Interviewer: The target is a cupin type-2 domain-containing protein from Actinomycetes.

Target sequence: MSLVMPAYPPYPPARYTGEKGEVSARLKRRDEPPNLELGGTKYHYLATQKTTDGDFGLYRVDIAPAGGGPGPHFHKTMSESFFVLSGSMRMHDGRDWVDASAGDYLYVPPGGVHGFRNESDQPASILILFAPGAPREDYFEGFPGLADMTDDQRREFFVAHDNFWVQ

Starting binder: SDGDTEYERDQKEKAMLMAKMAKVRRQLKKLDDNGQNGFAGQKERAKLQKVLNKLKLQWIKHFRG

Predicted complex (target, then binder):
Amino acid sequence: MSLVMPAYPPYPPARYTGEKGEVSARLKRRDEPPNLELGGTKYHYLATQKTTDGDFGLYRVDIAPAGGGPGPHFHKTMSESFFVLSGSMRMHDGRDWVDASAGDYLYVPPGGVHGFRNESDQPASILILFAPGAPREDYFEGFPGLADMTDDQRREFFVAHDNFWVQ
Amino acid sequence: SDGDTEYERDQKEKAMLMAKMAKVRRQLKKLDDNGQNGFAGQKERAKLQKVLNKLKLQWIKHFRG
């Protein structure tokens, strides 16, 4: 009499159909130069919509002391996750601003109101994950031009980049 | 609440920075309108542009993720 063994949960359909593995991993070192620097805040594009074939985007943001950040807003096309690597962050969870420190994680589903900022006098570092991938580099790289836009142009910029501010 | 007070402070700083940028932009336009294209005019323009760029960086802190 044999025992009934539990079945494993099924995985999604295979995305790699070759018989042998490939040399395809891409290492990015922590101390490589940032892709974008704005007022002492540095953006590292660890994984993008292009490099992941649309699966996700992953960014490390090293936020300067008193470096600020966005107030409450939401996205319609993507979820967003935050992981604090170092320093102190203020995170908006849709209801309140709360303190977050190294090791803390915030998951924001599509439509979830959120914000983040570094209010401290020390640097802070976070990972930001977007899923699925989006052309988020174009959003970040558009920030230097925001101050030269009209109010209508800024409104269009934020809508085009899936960014909807709340009060 | 704590969020409401921080929102009000944030909006006040945004407005103050916009006003400062507008003042610098008017000064830059005045140099152009007066045709001040010599060495002193170019030096003053560069100085004002540096001030404007610093103000822009401070202002975008309220938006960048």

Designer: Every structure and outcome here comes from computation, with no assay behind it.

Interviewer: Is the variant with Y7N, R25Y, L57Y and F63Y an upgrade over the starting binder?

Designer: No, it's a large predicted downgrade. In the parent, Tyr7 rests on target Gln167, Arg25 holds target Ala147 and Asp148, Leu57 meets target Leu38 and Gly39, and Phe63 sits against target Leu146, Phe158 and Trp165. The variant has no reliable placement on the target, and this result can't single out one mutation.

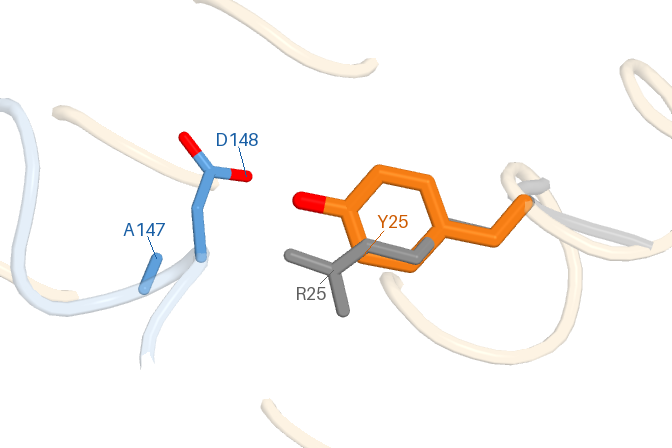
R25Y laid onto the parent's pose, with the old side chain gray, the new one orange, and target Ala147 and Asp148 blue. Here and below, any dashes link polar atoms that lie close in one sampled model; a bond that most other predictions lack is treated as absent in the text.

Interviewer: Does R25Y alone bind more tightly than the parent?

Designer: No, it's predicted to bind far less tightly. Arg25, on the binder's first helix, forms a hydrogen bond to the backbone of target Ala147 and a salt bridge with target Asp148. Tyrosine has no positive charge, which may explain why no convincing complex emerges. This mutation could be enough to account for the previous result.

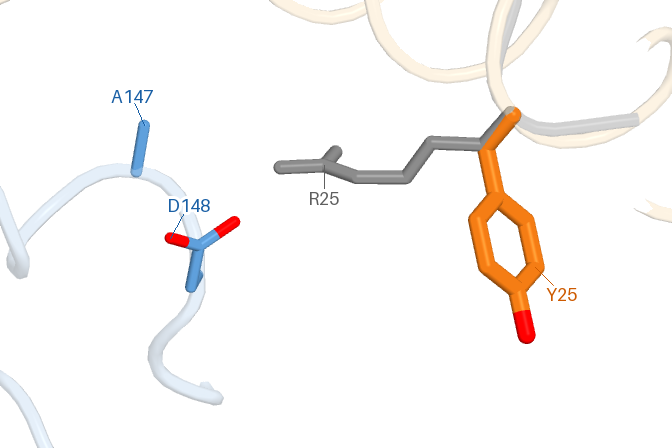
R25Y laid onto the parent's pose beside target Ala147 and Asp148.

Interviewer: Is the interaction likely to be reinforced by E6I, M18S, M21W and G65I?

Designer: No, it's predicted to be badly undermined, leaving the binding mode uncertain. E6I removes a salt bridge to target Arg117, M21W adds bulk where the binder meets target Ala147, and M18S alters a glancing contact with target Arg154. The binder's terminal Gly65 lies near target Phe116, Ile128, Phe140 and Phe143, where isoleucine may not fit. Any of these could contribute.

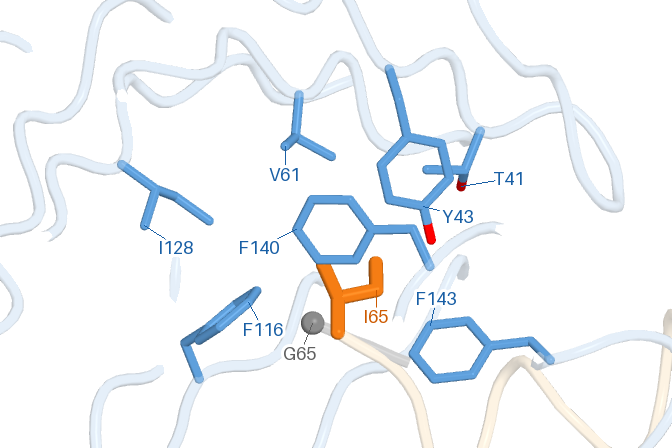
G65I with target residues including Phe116, Ile128, Phe140 and Phe143.

Interviewer: Explain what K56L, W59V, K61I and R64Q do to binding.

Designer: They severely impair predicted binding, and no dependable pose remains. Three positive side chains go at once: Lys56 pairs with target Asp148, Lys61 hydrogen-bonds to the target's Ala66 backbone, and Arg64 to the target's Thr41 and Gly67 backbone. Valine also offers much less surface than Trp59 to target Leu146, Ala147 and Arg154. These effects can't be separated.

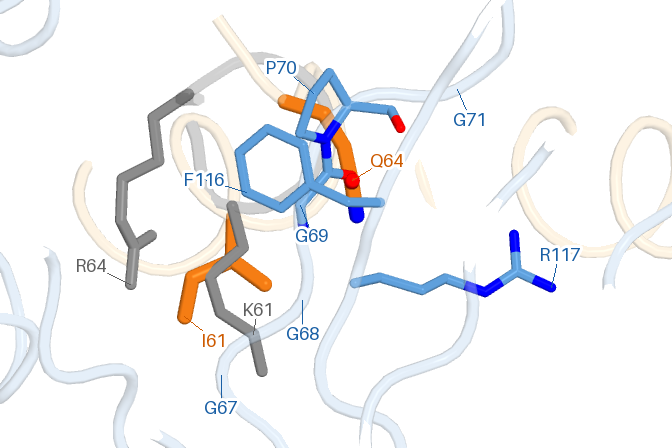
R64Q and K61I laid onto the parent's pose, with target Gly67 through Gly71, Phe116 and Arg117.

Interviewer: Summarise the binding consequence of W59F.

Designer: Predicted binding is enhanced, and this variant becomes the parent. Phe59, on the binder's second helix, lies against target Leu146, Ala147 and Arg154, just as tryptophan does. The contacts alone don't explain the gain, though a smaller aromatic ring may sit more comfortably while still covering this patch.

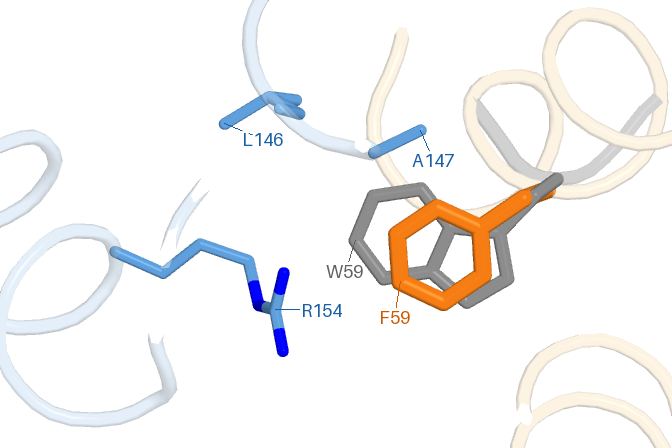
W59F against target Leu146, Ala147 and Arg154.

Interviewer: Should I prioritize R64M when choosing which binders to make?

Designer: Yes, prioritize it; predicted binding rises. In the binder's tail, Arg64 hydrogen-bonds to target Thr41 and the backbones of target Leu38 and Gly67. Methionine gives up those bonds, stays against target Leu38 and Phe143, and also nestles against target Thr41 and Tyr43. This largely nonpolar spot may prefer a flexible hydrophobic chain to a charge, even though binder Ile60 loses contact with target Leu38. R64M joins W59F in the parent.

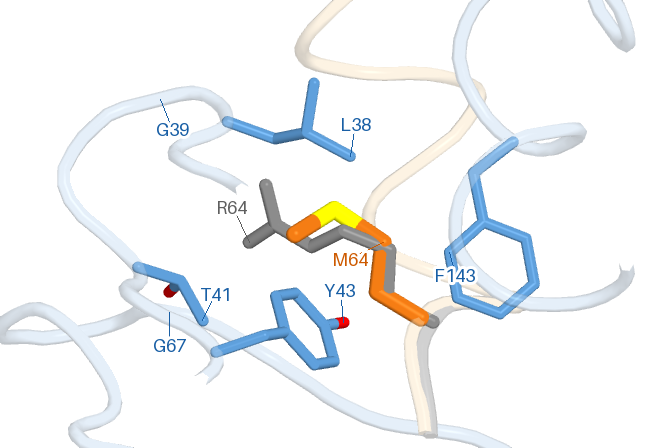
R64M among target Leu38, Thr41, Tyr43, Gly67 and Phe143.

Interviewer: Is combining E6Q, M18E, H62F and F63Y an upgrade?

Designer: No, it's a predicted sideways move, so the parent stays. Gln6 loses the salt bridge to target Arg117 and a hydrogen bond to target Trp97. Glu18 gains a bridge to target Arg154, but approaches the similarly charged target Asp151. Phe62 only grazes the target, like histidine, and Tyr63 keeps the hydrophobic partners of phenylalanine. Gains and losses may cancel, or all may be small.

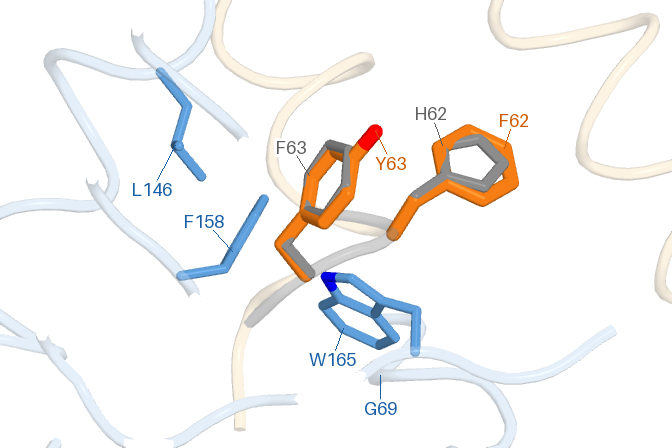
F63Y and H62F with target Gly69, Leu146, Phe158 and Trp165.

Interviewer: Does the G3S variant bind more tightly than the parent?

Designer: No, about as tightly in the prediction, and it isn't kept. Gly3, at the start of the binder's first helix, has no stable partner, while serine hydrogen-bonds to target His92. Such a bond may do little more than replace bonds to water.

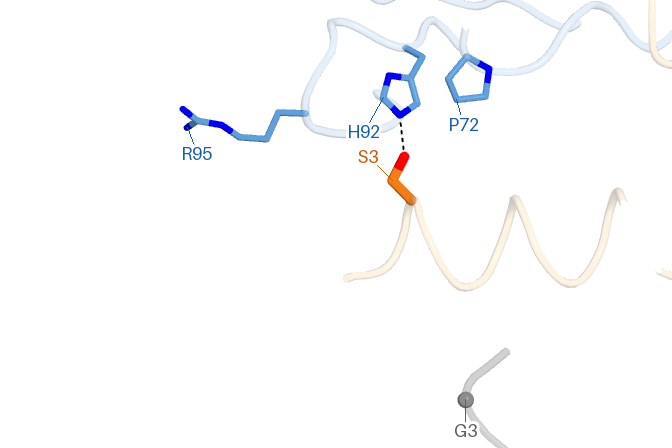
G3S near target Pro72, His92 and Arg95, with the parent laid onto the variant's pose.

Interviewer: Are Y7I, K56M, F59I and I60T likely to reinforce the interaction?

Designer: No, they're expected to undermine it greatly, and the variant can't be placed with confidence. The binder loses the Tyr7 ring on target Gln167, the Lys56 charge beside target Asp148, and the Phe59 ring on target Leu146, Ala147 and Arg154. Ile60, which leans on target Phe143, becomes smaller and more polar. Disruption of the second helix's binding face is plausible, but no mutation is isolated.

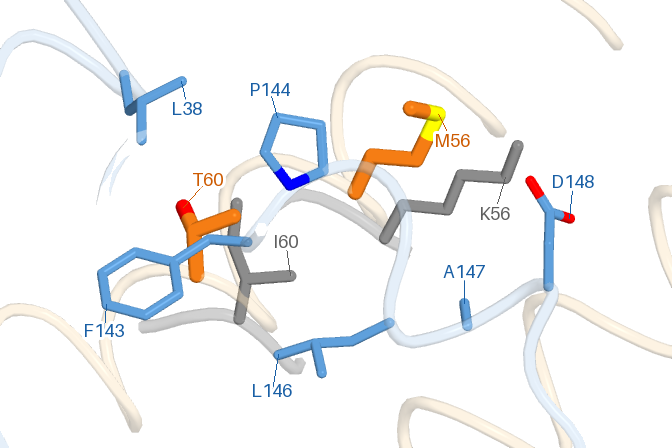
I60T and K56M with target Leu38, Phe143, Ala147 and Asp148.

Interviewer: What do E6Q, V24I, Q36E and H62F do to binding?

Designer: They leave predicted binding essentially unchanged, and the parent stands. Binder positions 24 and 36 make no lasting target contact before or after, and position 62 still skims the target's loop from Gly69 to Gly71. Gln6 only brushes target Trp97 and Arg117, suggesting that the bonds Glu6 makes there are dispensable.

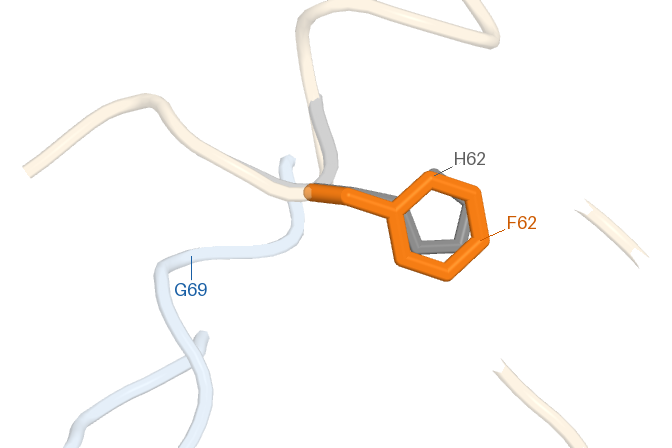
H62F beside target Gly69.

Interviewer: How would you sum up Y7Q?

Designer: Predicted binding is unaltered, so it isn't carried forward. Binder residue 7 shifts from target Gln167 to target Pro72, and binder Asp10 picks up a salt bridge with target Arg117. An aromatic ring doesn't appear essential at this position.

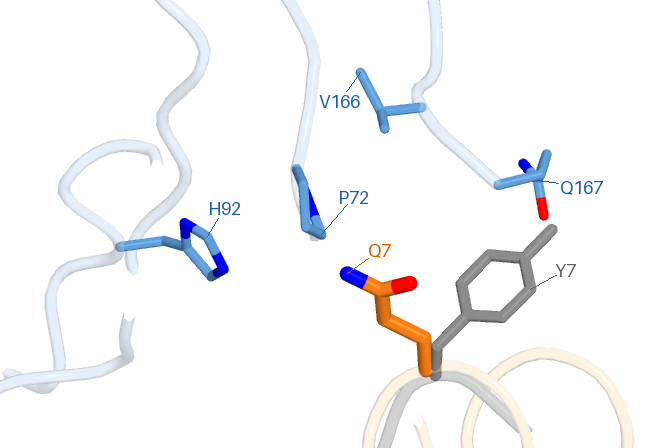
Y7Q with target Pro72, His92, Val166 and Gln167.

Interviewer: Should I prioritize the variant with E6Q, M18Q, Q42S and H62F?

Designer: There's no particular reason to; computed binding is about the same, and the parent is retained. Gln6 lets go of target Arg117 while binder Asp10 pairs with it, possibly compensating. Gln18 adds a hydrogen bond to target Asp151, which methionine hardly reaches. Binder position 42 has no persistent contact either way, and position 62 remains marginal.

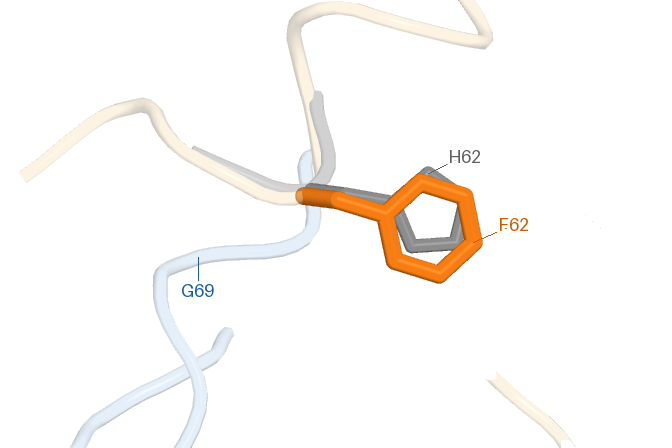
H62F next to target Gly69.

Interviewer: Do K56H, L57A, K61L and F63M make an upgrade?

Designer: No, they're a steep predicted downgrade, with no trustworthy bound arrangement. Histidine is mostly neutral, so it's a poor substitute for Lys56 beside target Asp148. Alanine shortens the side chain facing target Gly39, and leucine can't reproduce the Lys61 hydrogen bond to the target's Ala66 backbone. F63M removes the ring against target Leu146, Phe158 and Trp165. Which loss matters most is unresolved.

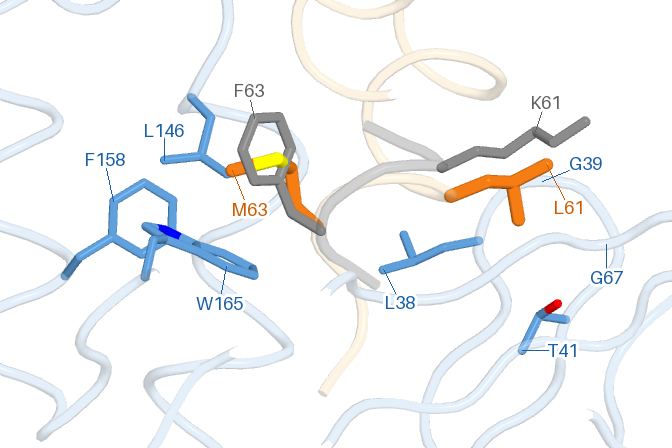
F63M and K61L with target Gly39, Gly67, Leu146, Phe158 and Trp165.

Interviewer: Does K61R make the binder hold on more tightly?

Designer: No, it's modelled as holding about as tightly, so the parent doesn't change. The side chain's hydrogen bond moves from the backbone of target Ala66 to that of target Gly39. Contact with target Gly67 and the backbone bond to target Gly69 persist, so this looks like an even trade between two long, positive residues.

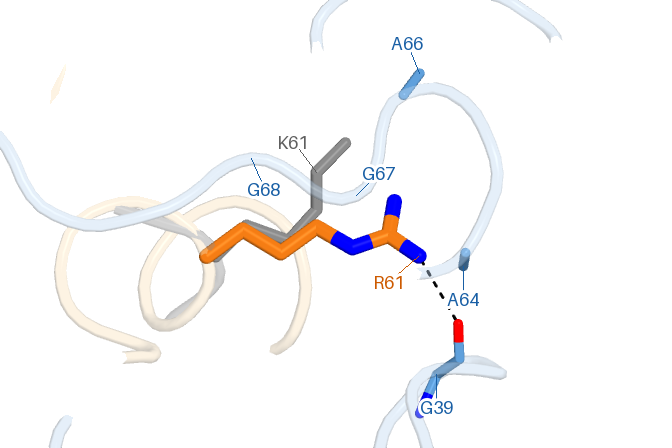
K61R with target Gly39, Ala66, Gly67 and Gly68.

Interviewer: Is the interaction likely to be reinforced by G3S, Y7F, M18E and K61R together?

Designer: Yes, it's predicted to be reinforced, and this becomes the parent. Ser3 bonds to target His92, Phe7 keeps the contact with target Gln167, and Arg61 bonds to the target's Gly39 backbone. Glu18 turns a faint contact into a salt bridge with target Arg154, despite nearby target Asp151. Elsewhere, binder Asp10 pairs with target Arg117, Glu6 loses its hydrogen bond to target Trp97, and Phe59 comes off target Leu146.

G3S and K61R are each neutral alone, M18E appears in a neutral combination, and Y7F has no separate test. Small benefits may add up, but no single mutation earns the credit.

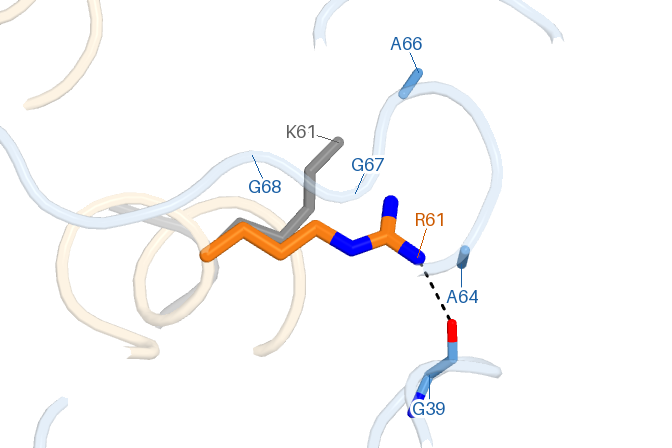
K61R near target Gly39, Ala64, Ala66, Gly67 and Gly68.

Interviewer: Explain what F59M does to binding.

Designer: It sharply impairs predicted binding and isn't kept. Binder Phe59 presses against target Ala147 and Arg154, whereas methionine makes only slight contact with that arginine. Being hydrophobic seems insufficient here; a flat, rigid ring probably covers the surface in a way that a flexible chain can't.

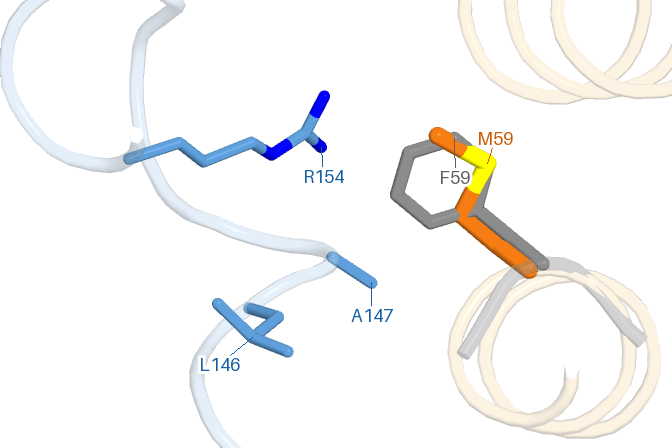
F59M with target Leu146, Ala147 and Arg154.

Interviewer: Which design comes out best overall?

Designer: The one carrying G3S, Y7F, M18E, W59F, K61R and R64M. It's predicted to bind far better than the starting binder, with a confidently modelled interface.

Its sequence is: SDSDTEFERDQKEKAMLEAKMAKVRRQLKKLDDNGQNGFAGQKERAKLQKVLNKLKLQFIRHFMG

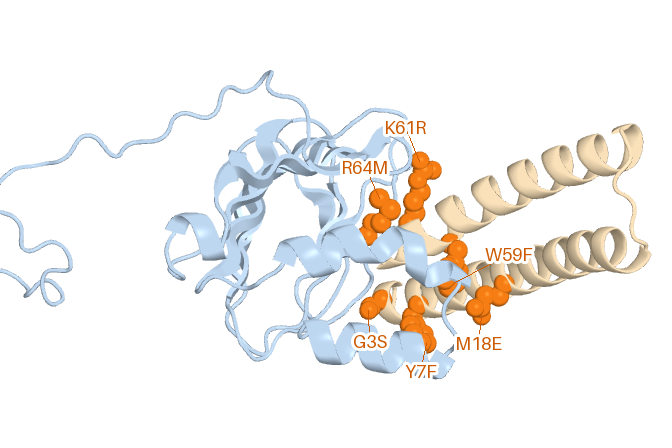
The final complex, with the target pale blue, the binder pale orange and side chains that differ from the start as orange spheres.

Interviewer: What does this target want from a binder?

Designer: The predictions favor a hydrophobic face on the binder's second helix and tail. The clearest preferences are phenylalanine at 59, against target Ala147 and Arg154, and methionine at 64, against target Leu38, Thr41 and Phe143. Binder Leu57, Ile60 and an aromatic residue at 63 complete that face, though they're only ever changed in groups.

They also favor positive side chains around it: binder Arg25 and Lys56 for target Asp148, and lysine or arginine at 61 for the target's loop backbone. The evidence is firmest for Arg25. Binder positions 3, 6, 7, 18 and 62 look more tolerant, and an extra hydrogen bond there doesn't guarantee a gain, although Ser3, Phe7, Glu18 and Arg61 are favored as a set.

The predictions argue against tyrosine at 25, giving up the aromatic ring at 59, and stripping several charged and hydrophobic contacts from the second helix at once.